# Mutations in a minibinder against GDP-mannose pyrophosphatase

The binder covered a surface of GDP-mannose pyrophosphatase from Arcobacteraceae made up of strands, loops and one face of a helix, where exposed hydrophobic side chains lay alongside charged ones. All structures and binding outcomes described here came from computation, not from measurement.

Target sequence, possibly a single domain of the enzyme: MLKIVYENNWFSVAKEENWHYLIEKNSNNGAVVLILEENKNFILIKNYRKAIDKITIELPRGYGEINENSLEAAIREAYEETGYKINKTNIYKLGSINPNSAILSSTIDIFFAKVSAKDRIKKSDSEVIEIVKIDKNDINQFVINGVIKDSFTLSALYLYNLKYRN

Starting binder, 74 residues: MSEELKERLEKVQDSLIQRIIKADEDDPRQEVYISLLVLLFKAEQDDEEKLKEILEELQNADDDELEEILEKYS

Modelled complex:
């Protein structure tokens, strides 16, 4: 029998027998977007993550809003966090992941988008989020050497490589 | 690679990573830090003597000197 043992505006902590897990509110239609500018640079963000008390280098991502599918969420989150306006004809679904199926209820869709430099209309909506551009031919070095550790980012890069690195 | 060289490399890499994190996205020095970090990653893989030379030049370099070092080894 499911029992909610804690709840806030963002998630519930469920207990079912000896199992504890989070039911993430609005976790449906979440998205991560891998943005490639001018066929040269991946666009990442520098974002502070409270849970690990660190600034990470990671891809823009977020949950879908009410009545928003994951493609719409990807486009919106990219615009809010990086300032790039992505055309629907230049964004493609790479796949989906369960970020931590042992304790998280979410399934997150992963997208790849092509943009030009002129598609950057503004800076991030958050004054604490800034972008960093990393050449697509150098990105694996950042992964191998542990500079990029974000699981959503690693998953997106892996799926991108499977589809486009031939 | 000696343990001493490995420790020196890690300290320089960590310094560059922190500079990348702290730099304003519009600061042209951020690209220099990224490029130097990539240069070190590749030298570690391919050419230990080049790695030692680069680390010696970076040891006490200030921000003004970093671009000159990058250009020298690029």
């Amino acid at each position: 029998m499911l029992k909610i043992v804690y709840e806030n505006n963002w998630f519930s902590v469920a207990k079912e027998e000896n199992w504890h897990y989070l039911i993430e509110k609005n976790s449906n239609n979440g998205a991560v977007v891998l943005i490639l500018e001018e066929n040269k640079n991946f666009i990442l963000i520098k974002n502070y993550r409270k849970a690990i008390d660190k600034i990470t280098i990671e891809l823009p991502r977020g949950y879908g809003e009410i009545n928003e599918n994951s493609l719409e969420a990807a486009i919106r989150e990219a615009y809010e966090e990086t300032g790039y306006k992505i055309n629907k004809t230049n964004i493609y679904k790479l796949g989906s992941i369960n970020p931590n199926s042992a304790i998280l209820s979410s399934t997150i869709d992963i997208f790849f988008a092509k943009v030009s430099a002129k598609d950057r209309i503004k800076k991030s909506d958050s004054e604490v989020i800034e972008i960093v551009k990393i050449d697509k031919n150098d990105i694996n070095q950042f992964v191998i050497n542990g500079v990029i550790k974000d699981s959503f980012t690693l998953s997106a890069l892996y799926l991108y490589n499977l589809k486009y690195r031939n | 690679m000696s343990e001493e060289l490995k420790e020196r490399l890690e300290k320089v890499q960590d310094s560059l990573i922190q500079r990348i994190i702290k730099a304003d996205e519009d600061d042209p020095r951020q690209e220099v830090y990224i490029s130097l970090l990539v240069l070190l990653f590749k030298a570690e893989q391919d050419d230990e003597e080049k790695l030692k030379e680069i680390l010696e030049e970076l040891q006490n370099a200030d921000d003004d000197e970093l671009e000159e070092i990058l250009e020298k080894y690029s």

In the starting model, the binder's first helix lay against target K46, I55 and V147, and the loop after it met target R120, K123, E130 and I131. Its second helix covered target D138, Q141, F142, N145 and V147. Each step introduced one mutation into the incumbent, the best design up to that point, and was compared with it.

## Step 1: I34A

I34A, in the binder's second helix, was predicted to weaken binding, and the starting design was retained. Isoleucine had grazed target V132, K133 and F142, whereas alanine only brushed F142. The salt bridge from binder K42 to target D138 also disappeared. Although binder Q30 and V38 gained some packing, the smaller side chain probably left this pocket underfilled.

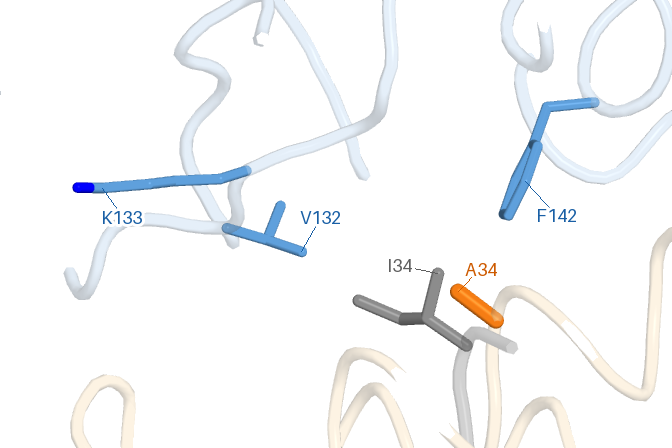
I34A with target V132, K133 and F142, showing the old side chain in gray, the new one in orange and target residues in blue. Dashes in these pictures mark polar contacts in a single prediction; the text counts only contacts that most of the models share.

## Step 2: E31Q

E31Q scored above the starting design and became the incumbent. The glutamate, in the second helix, had held no lasting contact with the target, but glutamine formed a hydrogen bond to the backbone of target K133. An amide can donate a hydrogen bond where a carboxylate cannot, which may explain the gain, even though binder E25 lost its backbone hydrogen bond to target E130.

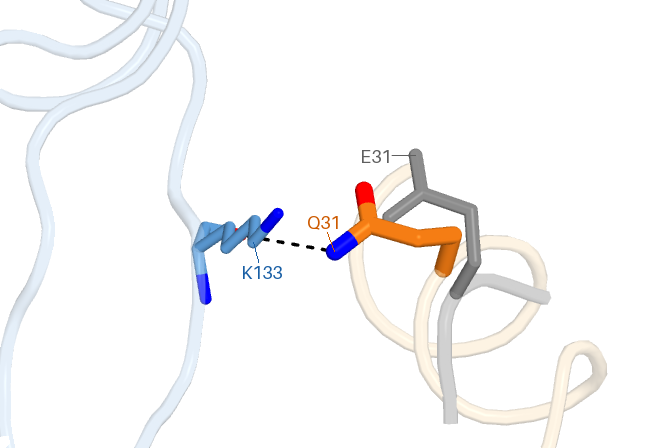
E31Q beside target K133.

## Step 3: F41M

F41M, farther along the second helix, was predicted to weaken binding greatly and was discarded. Phenylalanine had rested against target Q141, N145 and V147, while methionine kept Q141 and N145 but missed V147. A flexible chain apparently could not cover this patch as a broad, rigid ring did.

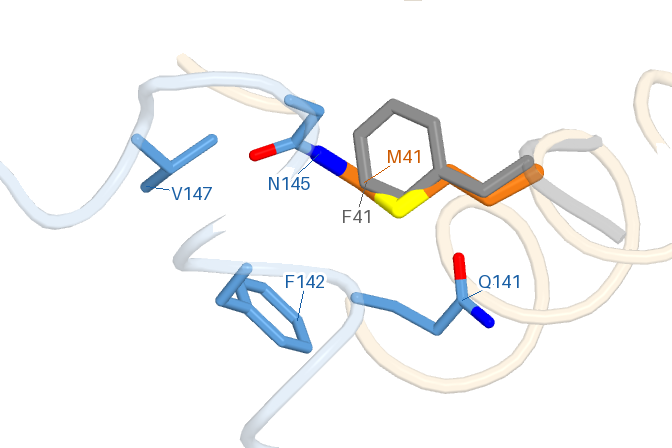
F41M among target Q141, F142, N145 and V147.

## Step 4: I34T

I34T scored far below the incumbent. Both isoleucine and threonine lay against target F142, and binder E25 lost its packing with target K123. These contacts hardly accounted for so large a drop, but threonine is smaller and brings a hydroxyl group to a greasy site, where shedding water would be costly.

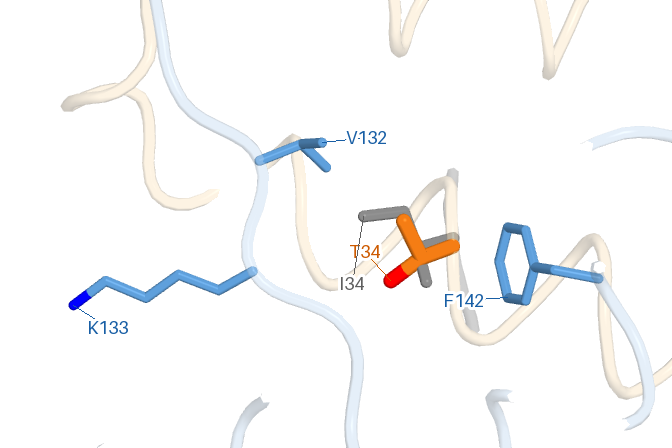
I34T with target V132, K133 and F142.

## Step 5: I21L

Predicted binding strengthened with I21L, in the first helix, and it joined E31Q in the incumbent. Isoleucine had touched target I55 and made a backbone hydrogen bond to K46. Leucine gave up that bond but nestled against K46, I55 and I57, probably because branching farther from the backbone suited the shape of this strand surface. Binder Q30 also gained a hydrogen bond to target K46, and binder E25 recovered its backbone bond to target E130.

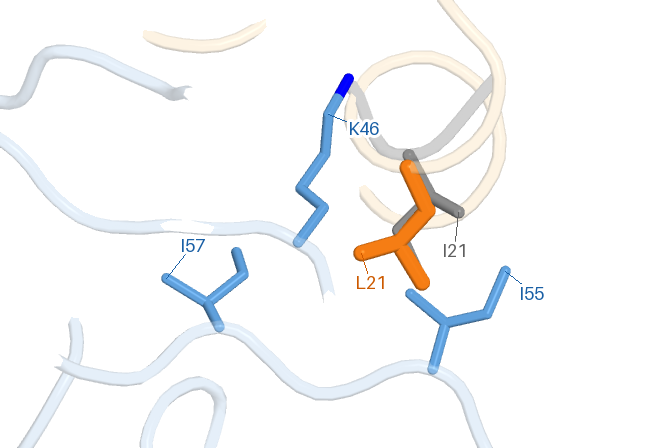
I21L against target K46, I55 and I57.

## Step 6: F41M

On the background containing L21, F41M scored below the incumbent, though less severely than before. Methionine again met target Q141 and N145 without reaching V147, supporting the inference that coverage of this valine mattered.

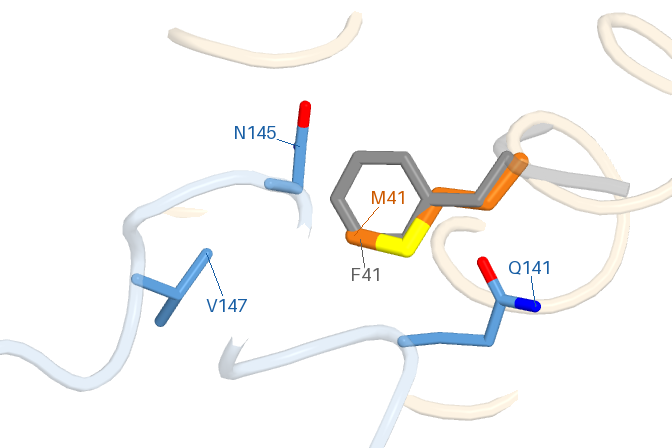
F41M with target Q141, N145 and V147.

## Step 7: Q45E

Q45E, in the second helix, was predicted to be tolerated, with no clear gain, so Q45 stayed. In the incumbent, glutamine only skimmed target Q141, whereas glutamate formed a hydrogen bond with it. At the edge of the interface, such a bond may be worth little more than the bonds to water that it replaces.

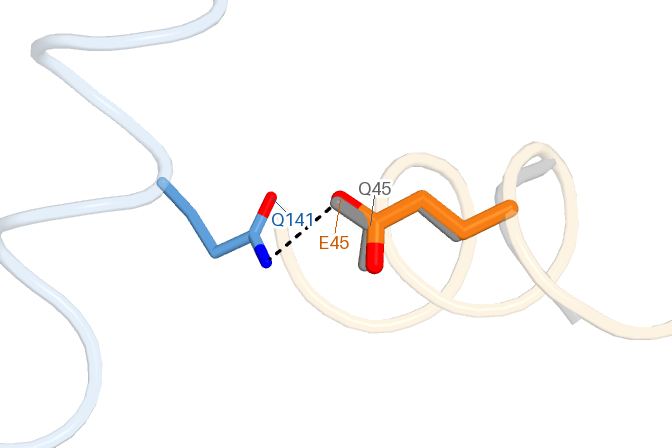
Q45E beside target Q141.

## Step 8: L37F

L37F, also in the second helix, was predicted to be damaging. Leucine had lain against target F142, and phenylalanine extended to N145 and V147 as well. However, binder F41 traded target V147 for I144, and binder Q30 lost its hydrogen bond to target K46. The new ring seemed to compete with F41 for the same surface.

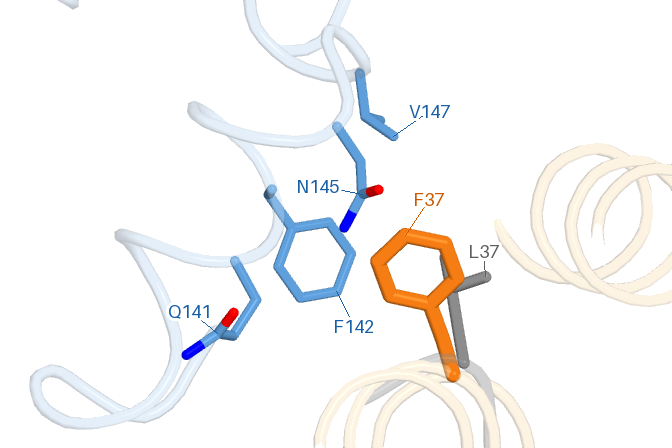
L37F among target Q141, F142, N145 and V147.

## Step 9: E25D

Shortening a side chain in the binder's loop with E25D weakened predicted binding. Glutamate had formed a salt bridge with target R120, leaned on K123, E130 and I131, and made hydrogen bonds involving backbone atoms with E130 and I131. Aspartate kept only the salt bridge and the I131 packing, and binder I17 lost target V147. Glutamate's extra reach appeared to outweigh its closeness to the like charge of target E130.

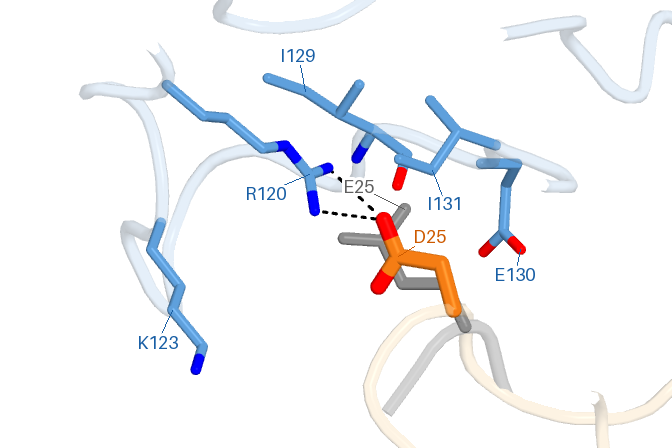
E25D with target R120, K123, E130 and I131.

## Step 10: I34T

Tested with L21 in place, I34T was again predicted to be highly damaging. Threonine still touched target F142, and binder E25 again lost target K123. New packing between binder Q30 and target V132 did not compensate, consistent with a need for nonpolar bulk at position 34.

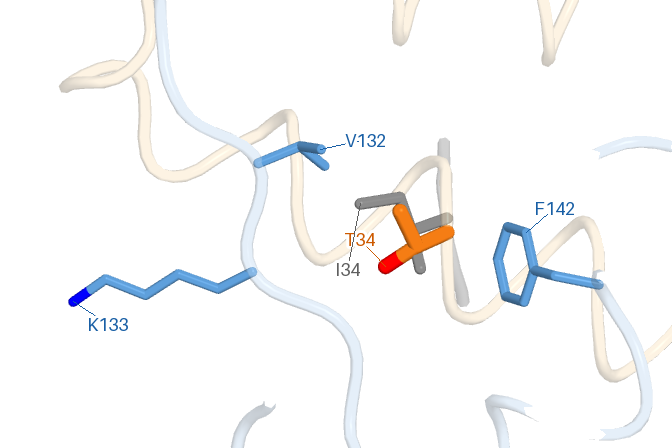
I34T near target V132, K133 and F142.

## Step 11: Q30M

Q30M, early in the second helix, scored below the incumbent. Glutamine had accepted a hydrogen bond from target K46, which methionine scarcely touched. Binder L21 also exchanged its packing on that lysine for a backbone hydrogen bond. The lysine's charged tip probably favored a polar partner.

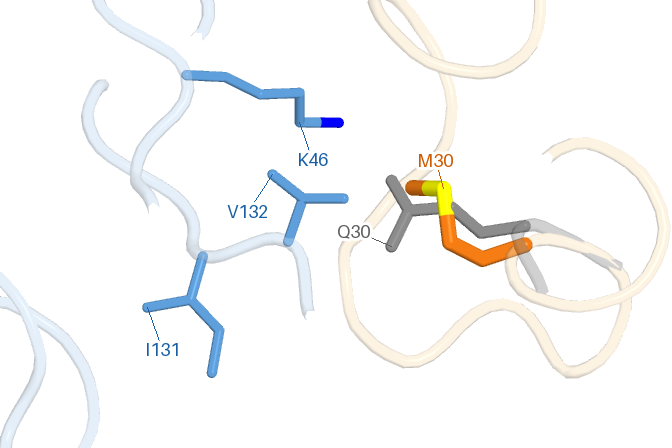
Q30M with target K46, I131 and V132.

## Step 12: Q30E

Q30E scored about level with the incumbent and was not adopted. The hydrogen bond to target K46 became a salt bridge, while binder L21 lost its packing on that lysine. Together with Q30M, this suggested that a polar group facing K46 was useful, but that a full charge brought no net benefit.

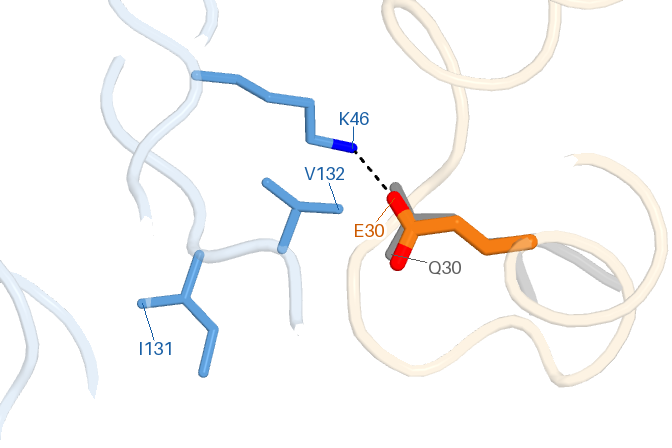
Q30E with target K46, I131 and V132.

## Step 13: D26W

A large loss of binding was predicted for D26W, in the binder's loop. Aspartate had formed a salt bridge with target K123, whereas tryptophan merely grazed R120. Neighboring binder E25 also lost its packing on target K123 and its backbone hydrogen bond to E130. The bulky, uncharged ring probably both removed an attraction and unsettled the loop.

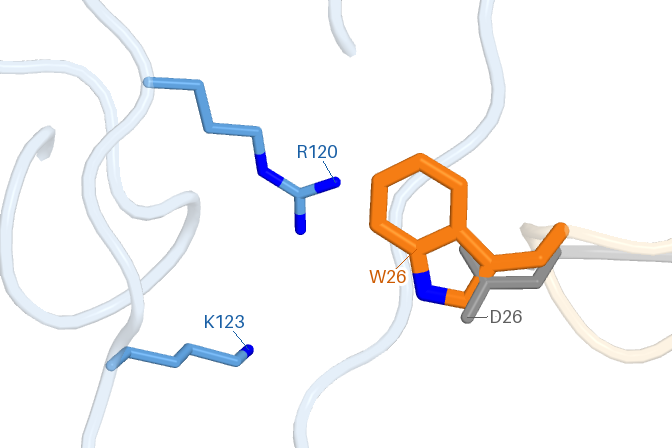
D26W near target R120 and K123.

## Step 14: F41S

F41S scored far below the incumbent. Serine touched target Q141 and formed a hydrogen bond with it, but the ring's contacts with N145 and V147 were gone, as was the salt bridge from binder K42 to target D138. A small polar group apparently could not replace the lost packing.

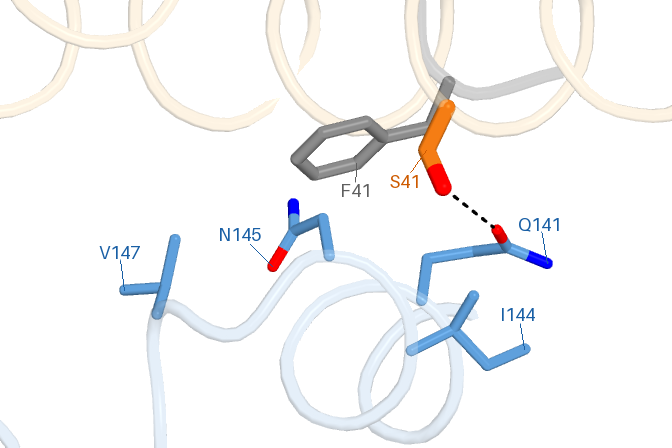
F41S among target Q141, I144, N145 and V147.

## Step 15: E44D

E44D left predicted binding essentially unchanged, and E44 was kept. This second-helix glutamate had only brushed target N145, and aspartate made no persistent contact, so there was probably little to lose.

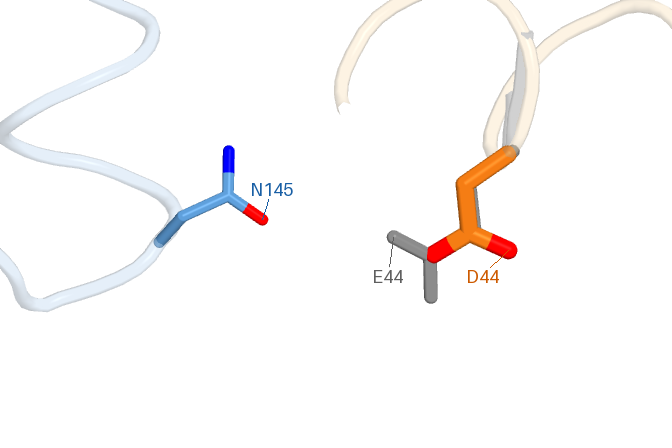
E44D near target N145.

## Step 16: F41L

F41L was predicted to weaken binding sharply. Like methionine, leucine retained target Q141 and N145 and lost V147. Every replacement tried here gave up that valine, suggesting that hydrophobicity was insufficient without the ring's size and shape.

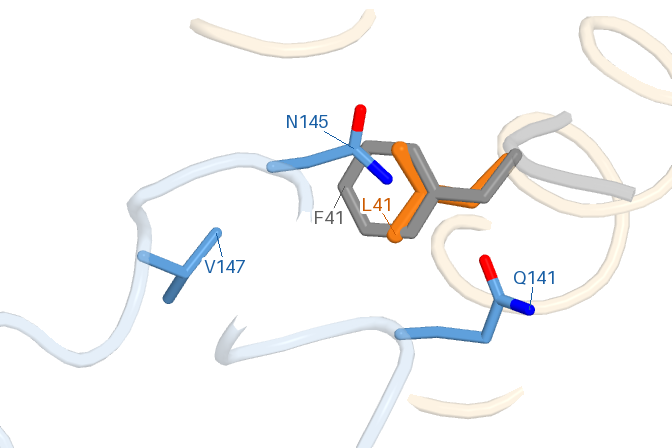
F41L with target Q141, N145 and V147.

## Step 17: E25Q

E25Q fell far below the incumbent in predicted binding. Glutamine kept the packing on target E130 and I131 and the hydrogen bond to the I131 backbone, but the R120 salt bridge became a neutral hydrogen bond. The K123 contact and the backbone bond to E130 were lost, as was packing between binder L21 and target K46. Since aspartate had been less damaging, both charge and length seemed to matter here, charge more so.

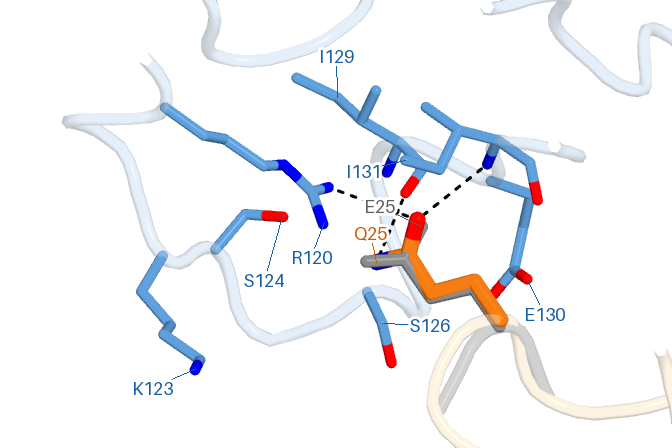
E25Q with target R120, K123, E130 and I131.

## Step 18: I34N

I34N was predicted to be severely damaging. Asparagine stayed against target F142 and added a hydrogen bond to the K133 backbone, but binder Q30 lost its bond to target K46 and binder K42 its salt bridge to target D138. As with threonine, polarity seemed poorly suited to this site.

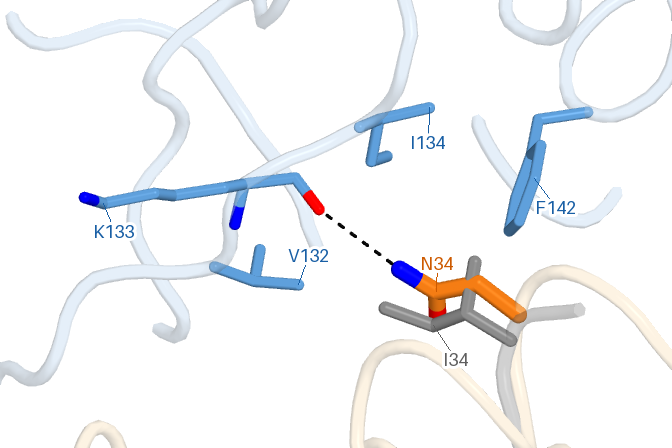
I34N with target V132, K133, I134 and F142.

## The final design

The best design carried E31Q and I21L. It scored far above the start, and its interface was predicted with confidence.

Final sequence: MSEELKERLEKVQDSLIQRILKADEDDPRQQVYISLLVLLFKAEQDDEEKLKEILEELQNADDDELEEILEKYS

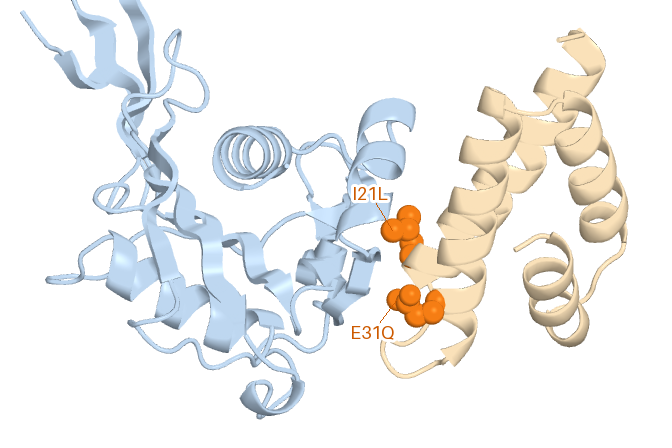
The final complex, with the target in pale blue, the binder in pale orange and the side chains that differ from the start as orange spheres.

## What the predictions favor against this target

The predictions favored well-fitted hydrophobic side chains on both binder helices: leucine at 21 against target K46, I55 and I57, isoleucine at 34 and leucine at 37 against F142, and phenylalanine at 41 across Q141, N145 and V147. In the binder's loop they favored glutamate at 25, reaching target R120 and I131, and aspartate at 26, paired with K123. Glutamine suited binder position 31, at the backbone of target K133, and either glutamine or glutamate suited position 30, facing K46. Binder positions 44 and 45 accepted conservative changes without benefit.

The changes to avoid, by these predictions, were smaller or polar residues at 34, loss of the ring at 41, a competing ring at 37, methionine at 30, a shorter or neutral residue at 25, and a bulky uncharged one at 26. An added hydrogen bond did not make up for lost packing at 34 or 41.